# Side-chain swaps in a minibinder against nucleoside diphosphate kinase regulator

Target, nucleoside diphosphate kinase regulator: MERKPNITLSSLDLDRIESLLEKNNSQFPGRDALEAELDRADVLDPAEIPANVVTMNSTVRFTILEIAKTNTLTLVYPKDMDGSTDKVSIFAPVGIALLGLSVGDEFKMPSPTGQVTVRVDAIEFQPESAGELHR

Starting binder: SNMTDKEIFAVMKKYVDLLMKWLLTPKLSEKEMRDAKEAYRLLQGVDPATRERIFKAVIKDMNQ

The two are predicted to dock like this:
């Protein structure tokens, strides 16, 4: 039996997500899981985040293994959701699953119909790697 | 279950659509939730090789 690896999270992303959770008293699917991942995260300065880690505002290619469905989406804060089909909120189940994973990592989570596994296939854009450390 | 390939395809397409909706917006109506659970249950009665073959066909269809 192996333990799930800690996610890697920038200090900026941690601060922003914790602030959002403090302001948002609503329960949503995965809130407890998100809070647990934040509590155990390996936290780094934005300039030190490895290029292969999913961060907020990253564009990520991923696969839902149980249905072999591949998607490319940008992981955004709720305020940046605008109806575009290429964005997903950090509060959505797949957003929670992706945050802080490295390329090649998998995240297993419950769904209404059973376990779902999300695998990160590639990061097509990461703000930190592009020098956008405050985005 | 005695589902034909065509019936399995339709059930899988419904299931994939509903699972993706939940993953991206975490909200299904009560009917959508029942439909997703029923679709999942029906697919568990299908042999794994048939499920895999038809999932590939569903994904190909959805990408057109």
């Amino acid at each position: 039996m192996e333990r799930k690896p800690n996610i890697t999270l920038s200090s900026l992303d941690l601060d922003r997500i914790e602030s959002l959770l403090e302001k948002n008293n609503s329960q949503f699917p995965g809130r407890d899981a998100l809070e647990a991942e934040l509590d155990r995260a390996d936290v780094l300065d934005p300039a030190e985040i490895p290029a292969n880690v999913v961060t907020m505002n990253s564009t990520v290619r991923f696969t839902i293994l149980e249905i072999a469905k591949t998607n490319t989406l940008t992981l955004v804060y709720p305020k940046d959701m605008d109806g575009s089909t290429d964005k997903v909120s950090i509060f959505a189940p797949v957003g929670i699953a992706l945050l802080g994973l490295s390329v090649g990592d998998e995240f297993k989570m419950p769904s209404p119909t059973g376990q779902v596994t999300v695998r990160v296939d590639a990061i097509e854009f990461q703000p930190e790697s592009a020098g956008e450390l405050h985005r | 279950s005695n589902m034909t390939d065509k019936e399995i395809f339709a059930v899988m397409k419904k299931y994939v659509d509903l699972l993706m909706k939940w993953l991206l917006t975490p909200k299904l109506s009560e009917k959508e939730m029942r439909d997703a659970k029923e679709a999942y249950r029906l697919l568990q009665g299908v042999d794994p090789a048939t499920r895999e073959r038809i999932f590939k066909a569903v994904i190909k269809d959805m990408n057109q």

All structures and binding changes here come from a computational model that assesses predicted interfaces, not from measurements.

## The end of helix 1 and the adjoining loop

Problem: The starting binder is the first incumbent, the design to beat. Its Leu24 grazes target Leu73, Val88, Ala92 and Val94. What does Leu24Ala do to predicted affinity?

Solution: It lowers it. Ala24 brushes only target Val88 and Ala92, so it is probably too short for this hydrophobic patch. Elsewhere, binder Val16 leaves target Ile67, while binder Trp22 gains target Pro110.

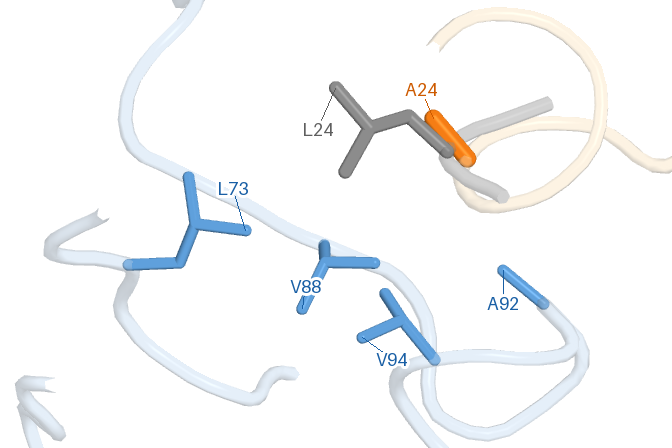
Leu24Ala is shown with the old side chain gray, the new one orange, and target Leu73, Val88, Ala92 and Val94 blue. Dashes in these pictures mark polar contacts in a single prediction; the text counts only contacts that most of the models share.

Problem: Binder Leu24 borders that patch, Ala36 in helix 2 grazes target Thr113, and Phe55 in helix 3 rests on target Ile67. A colleague expects Leu24Phe + Ala36Gly + Phe55Tyr to bind more poorly than the incumbent. Is that so?

Solution: Yes, predicted binding is far weaker, and the mutant cannot be placed reliably on the target. Phenylalanine might crowd the patch, or glycine loosen its helix, but no single swap can be blamed.

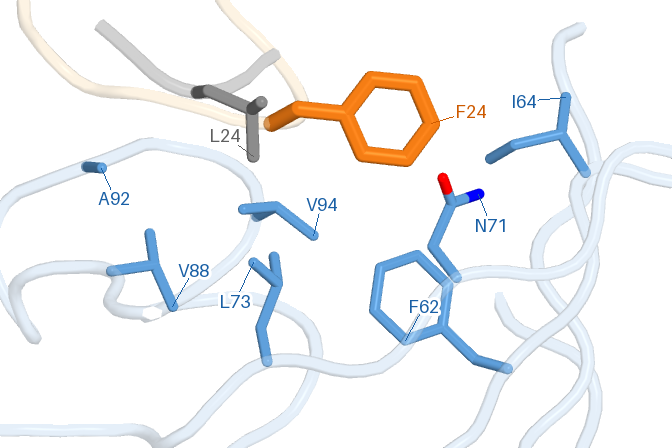
Leu24Phe is shown with target residues including Leu73, Val88, Ala92 and Val94.

Problem: In the binder, Tyr15 packs against and hydrogen-bonds to target Thr113, loop residue Pro26 meets target Pro29, Ala92 and Pro93, and Met33 rests on target Pro112. Does Tyr15Val + Pro26Leu + Met33Phe make the binder stick better in the model?

Solution: No, predicted binding worsens. Val15 loses the hydrogen bond and most of its packing, and Leu26 misses target Ala92. Phe33 keeps target Pro112, and binder Trp22 adds target Pro110. The lost bond is a plausible cause, though it is not tested alone.

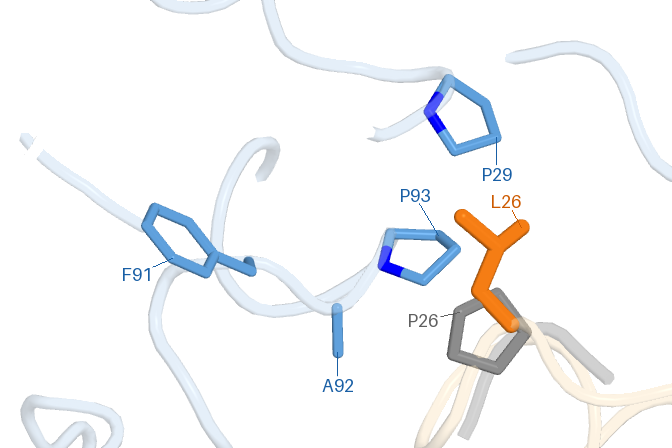
Pro26Leu is shown with target Pro29, Phe91, Ala92 and Pro93.

Problem: Binder Pro26 lies against target Pro29, Ala92 and Pro93. What does Pro26Gly do to predicted affinity?

Solution: It raises it, and this mutant becomes the incumbent. Gly26 only skims the two target prolines, so added contact there is not the explanation. A more flexible loop may help neighboring residues settle.

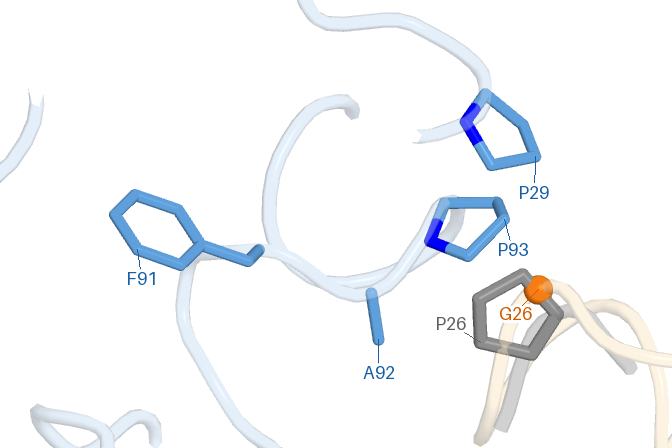
Pro26Gly is shown with target Pro29, Phe91, Ala92 and Pro93.

Problem: Binder Trp22, in helix 1, spans target Pro93, Met109, Ser111 and Pro112. Is Trp22Val predicted to bind more poorly, as a colleague suspects?

Solution: Yes, by a wide margin. Val22 retains only target Pro112, and binder Leu24 loses the packing on target Val88 that it has in the incumbent. Binder Met20 and Ile59 gain target Ile64 and Ile67 respectively, which apparently cannot replace the broad indole ring.

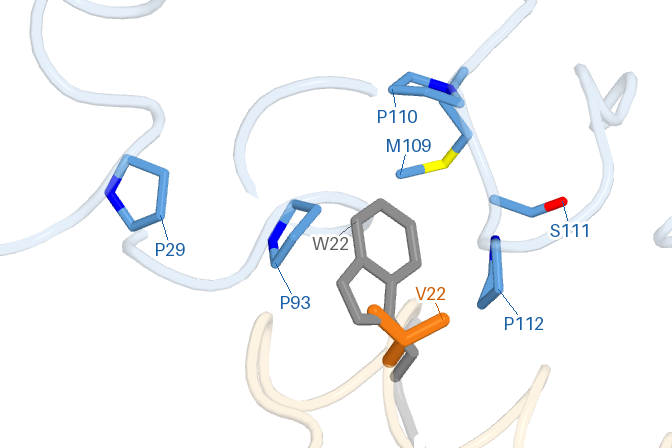
Trp22Val is shown with target Pro29, Pro93 and Met109 through Pro112.

## Helix 2 and target Pro112 and Thr113

Problem: Binder Met33 leans on target Pro112. Does Met33Glu give a better modelled grip?

Solution: No, predicted binding stays roughly where it was. Glu33 still meets the proline, perhaps because the carbon stem of glutamate serves much as methionine does.

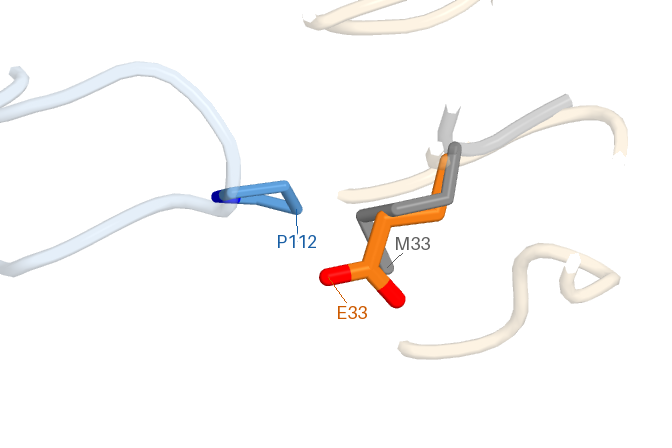
Met33Glu is shown beside target Pro112.

Problem: Binder Ala36 just reaches target Thr113. How does Ala36Gln affect predicted affinity?

Solution: It holds steady, so alanine stays. Gln36 sits more fully against target Thr113, and binder Lys37 gains packing on target Pro112, yet the extra contact brings no clear benefit.

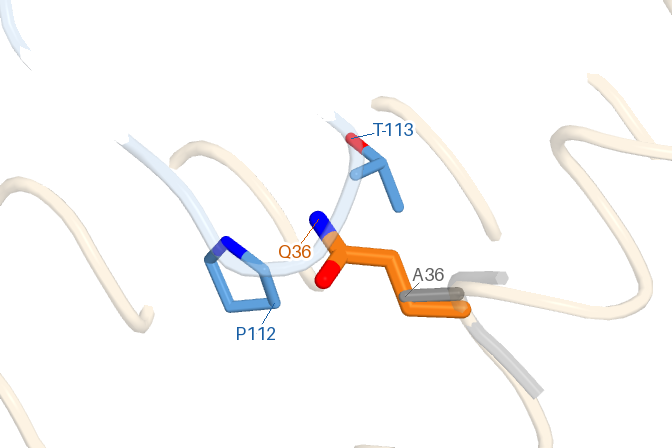
Ala36Gln is shown with target Pro112 and Thr113.

Problem: In the incumbent, Leu24 rests on target Val88, while Ala36 grazes target Thr113 and Tyr40 lies against it. A colleague expects weaker binding from Leu24Asn + Ala36Leu + Tyr40Gly. Does the model agree?

Solution: No, predicted binding is comparable, and the incumbent stays. Asn24 only brushes the hydrophobic patch and Gly40 has no lasting contact. However, Leu36 covers target Pro112 and Thr113, and binder Met20 gains target Ile64. Gains and losses may cancel.

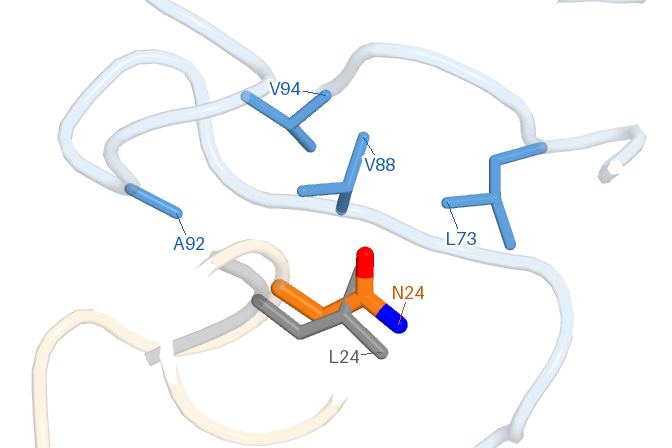
Leu24Asn is shown with target Leu73, Val88, Ala92 and Val94.

## Helix 3 and the loop's surroundings

Problem: Binder Phe55 sits against target Ile67. Does Phe55Leu make the binder stick better in the model?

Solution: Yes, predicted binding improves, and Leu55 joins Gly26 in the incumbent. Leucine meets the same target residue, while binder Leu24 eases off target Val88. These contacts do not explain the gain, though a smaller side chain may fit more comfortably.

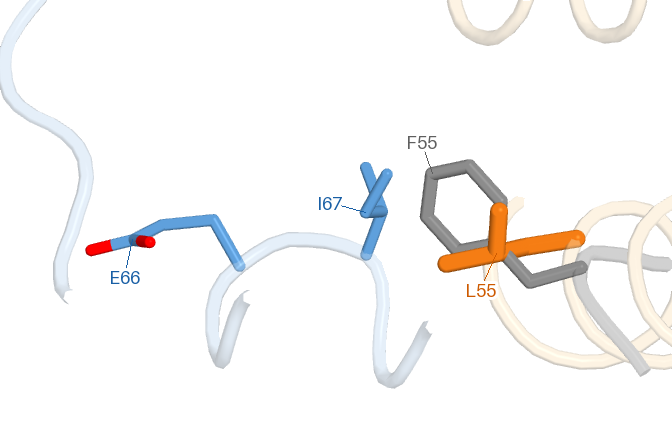
Phe55Leu is shown with target Glu66 and Ile67.

Problem: Binder Glu30, early in helix 2, has no persistent contact with the target. What does Glu30Asp do to predicted affinity?

Solution: Nothing meaningful. Asp30 keeps the negative charge and also stays off the target, which probably explains the indifference.

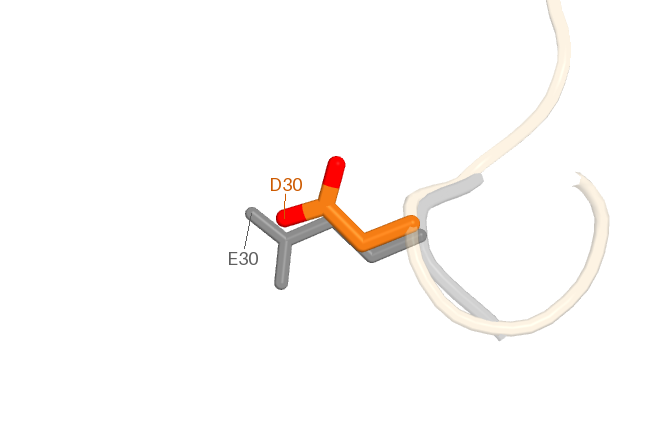
Glu30Asp is shown with no target residue near enough to draw.

Problem: Binder Leu24 lightly touches target Leu73, Val88, Ala92 and Val94. Is Leu24Thr expected to bind more poorly, as a colleague thinks?

Solution: No, predicted binding is similar, and leucine stays. Thr24 skims the same residues. Its branched side chain seems to preserve coverage that alanine cannot.

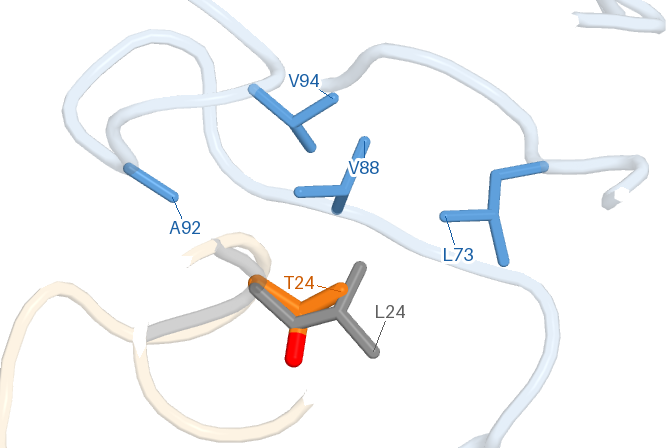
Leu24Thr is shown with target Leu73, Val88, Ala92 and Val94.

Problem: Binder Gly26 brushes target Pro29 and Pro93. Does Gly26Met strengthen predicted binding?

Solution: No, it weakens it greatly, even though Met26 packs against both prolines and binder Leu23 gains packing on target Val94. Since glycine also beats proline here, the loop probably benefits more from small size or backbone freedom than from contact.

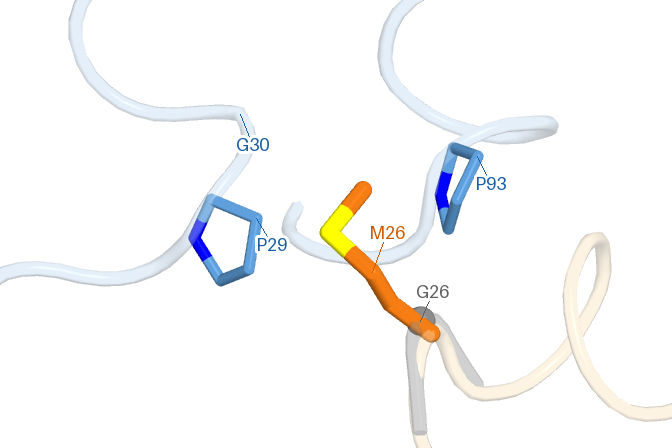
Gly26Met is shown with target Pro29, Gly30 and Pro93.

Problem: Binder Ile59, in helix 3, lies along target Lys69. What does Ile59Leu do to predicted affinity?

Solution: It changes little, and isoleucine stays. Leu59 keeps target Lys69 and adds Ala68, while binder Tyr15, Val16 and Leu24 gain target Ile67, Lys69 and Val88 respectively. Despite these additions, the two hydrophobic isomers appear interchangeable.

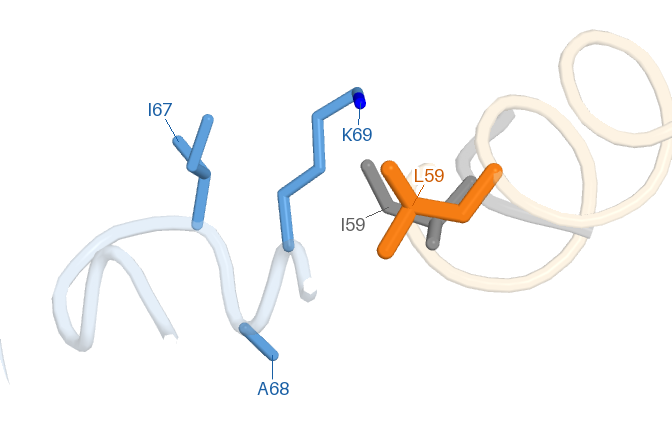
Ile59Leu is shown with target Ile67, Ala68 and Lys69.

Problem: Binder Leu55 contacts target Ile67. A colleague expects Leu55Val to weaken binding. Is that borne out?

Solution: No, computed binding is comparable, and leucine is retained. Val55 still reaches target Ile67, although binder Met20 loses that residue and binder Met62 loses target Lys69. Either branched aliphatic side chain seems adequate.

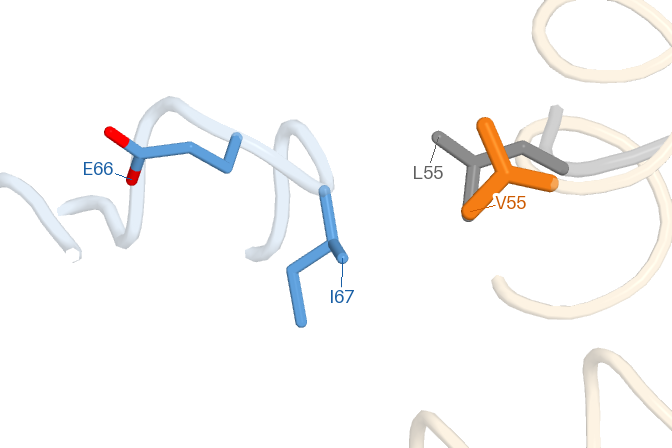
Leu55Val is shown with target Glu66 and Ile67.

## Contacts across the three helices

Problem: Binder Met33 rests on target Pro112. Does Met33Tyr make the modelled binder hold on better?

Solution: No, predicted binding is about the same. Tyr33 packs against the proline, as methionine and glutamate do, suggesting that this contact asks little of side-chain chemistry.

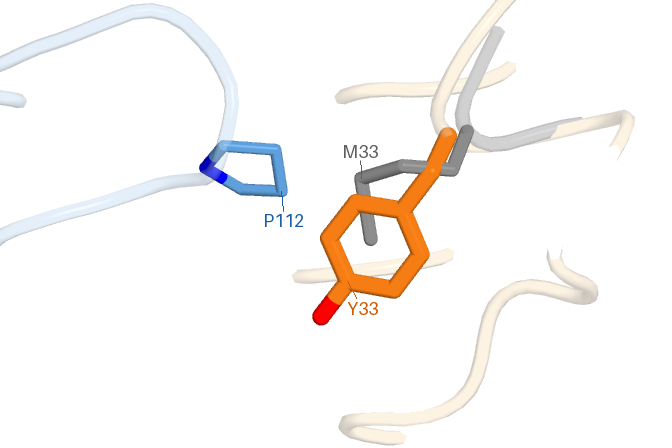
Met33Tyr is shown beside target Pro112.

Problem: Binder Tyr15 packs against and hydrogen-bonds to target Thr113. Binder Leu23 meets target Ile64 and Met109 and shares a backbone hydrogen bond with target Val94, while binder Leu24 skims the patch around target Val88. Is Tyr15Gln + Leu23Lys + Leu24Gln predicted to bind more poorly, as a colleague believes?

Solution: Yes, far more poorly, and no trustworthy bound arrangement emerges. Placing charged lysine against hydrophobic residues is probably costly, but its effect cannot be separated from the other swaps.

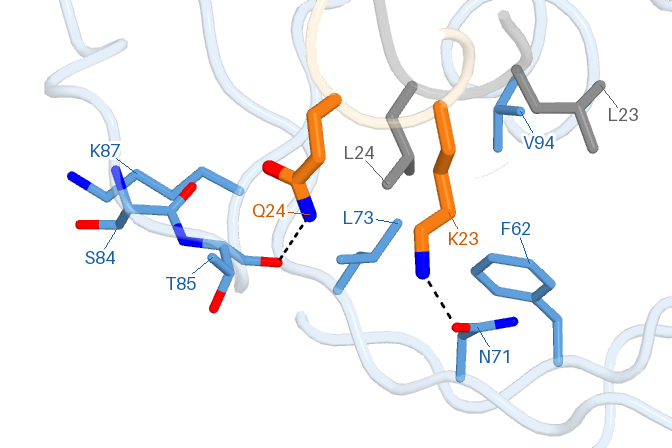
Leu23Lys + Leu24Gln is shown with target residues including Phe62, Asn71, Leu73 and Val94.

Problem: Binder Ala36 grazes target Thr113. At the end of binder helix 3, Met62 lies on target Lys69 and Asn63 has no stable partner. What does Ala36Met + Met62Ile + Asn63Asp do to predicted affinity?

Solution: It raises it, and all three swaps enter the incumbent. Met36 covers target Pro112 and Thr113, and Asp63 forms a salt bridge with target Lys69, which Ile62 only brushes. Binder Leu19 and Met20 lose target Val116 and Ile67 respectively. The charge pair and new packing may both help, but neither is isolated.

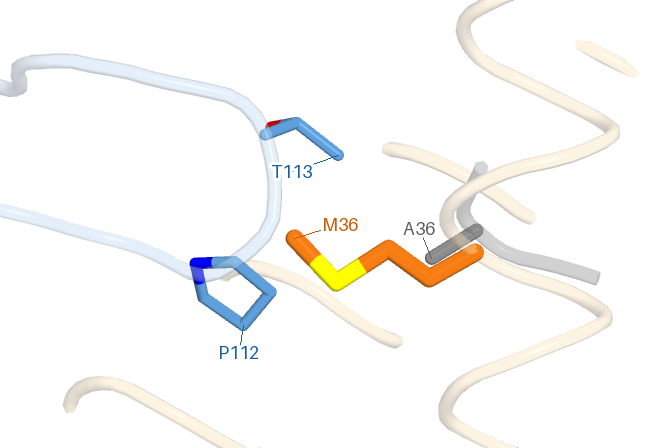
Ala36Met is shown with target Pro112 and Thr113.

Problem: Binder Met36 now spans target Pro112 and Thr113. Does Met36Ile improve predicted binding?

Solution: No, it stays roughly level, and methionine remains. Ile36 holds only target Thr113, and binder Lys37 also leaves target Pro112. Binder Leu19 and Met20 regain target Val116 and Ile67, possibly compensating.

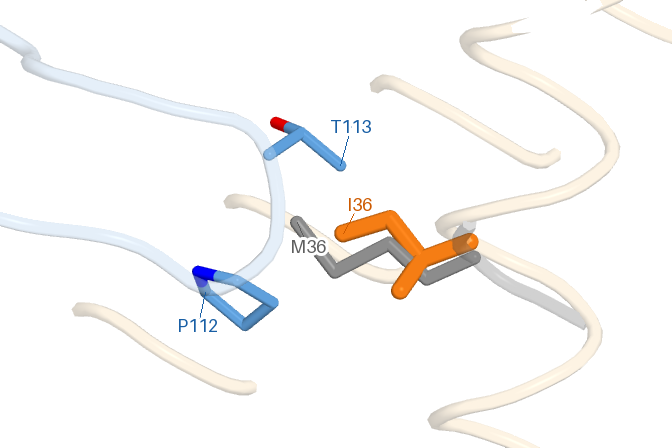
Met36Ile is shown with target Pro112 and Thr113.

Problem: Binder Leu23 nestles among target Ile64, Met109 and Val116, with its backbone hydrogen-bonded to target Val94. A colleague expects Leu23Tyr to bind less well than the incumbent. Does it?

Solution: Yes, predicted binding falls sharply. Tyr23 keeps the backbone bond and target Met109 and Val116, but trades target Ile64 for Ser111. Binder Val16 and Leu19 both lose target Ile67, and binder Lys37 loses target Pro112. The bulkier ring probably pushes helix 1 out of position.

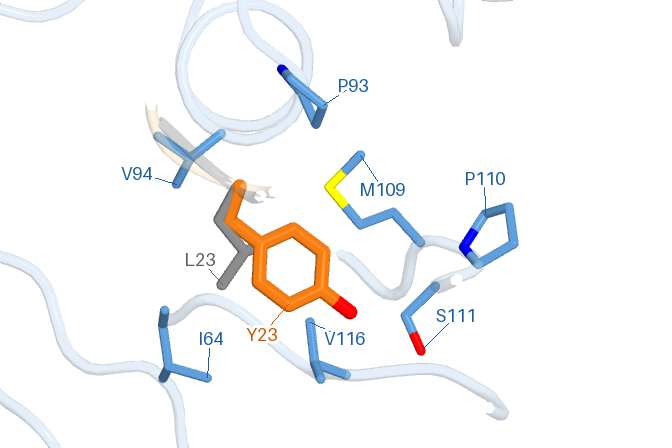
Leu23Tyr is shown with target residues including Ile64, Val94, Met109, Ser111 and Val116.

## The whole interface

The best design carries Pro26Gly + Ala36Met + Phe55Leu + Met62Ile + Asn63Asp. It is predicted to bind far better than the start, and its interface is modelled with confidence.

Final binder: SNMTDKEIFAVMKKYVDLLMKWLLTGKLSEKEMRDMKEAYRLLQGVDPATRERILKAVIKDIDQ

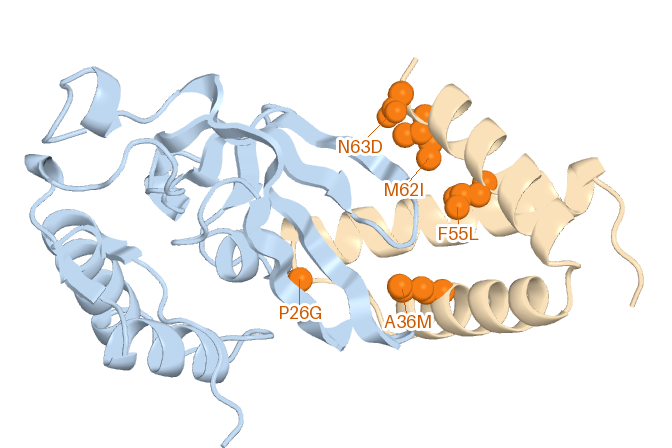
The final complex is shown with the target pale blue, the binder pale orange, and side chains that differ from the start as orange spheres.

The predictions favor a largely hydrophobic interface carried by binder helix 1. Its key residues are Trp22, whose broad ring meets target Pro29, Pro93 and Pro112, and Leu23, which fits against target Ile64, Met109 and Val116. Binder Val16, Leu19 and Met20 extend the packing, and Tyr15 hydrogen-bonds to target Thr113.

Elsewhere on the binder, they favor glycine at 26, leucine or threonine at 24, and leucine or valine at 55. Met36, Ile62 and Asp63 are favored as a set, which adds packing on target Pro112 and Thr113 and a negative charge opposite target Lys69. Binder positions 30, 33 and 59 tolerate the single swaps tried.

The predictions argue against shrinking binder Trp22 to valine or Leu24 to alanine, and against tyrosine at 23 or methionine at 26. Extra contact alone is a poor guide, because a side chain can touch more of this target while predicted binding stays level or falls.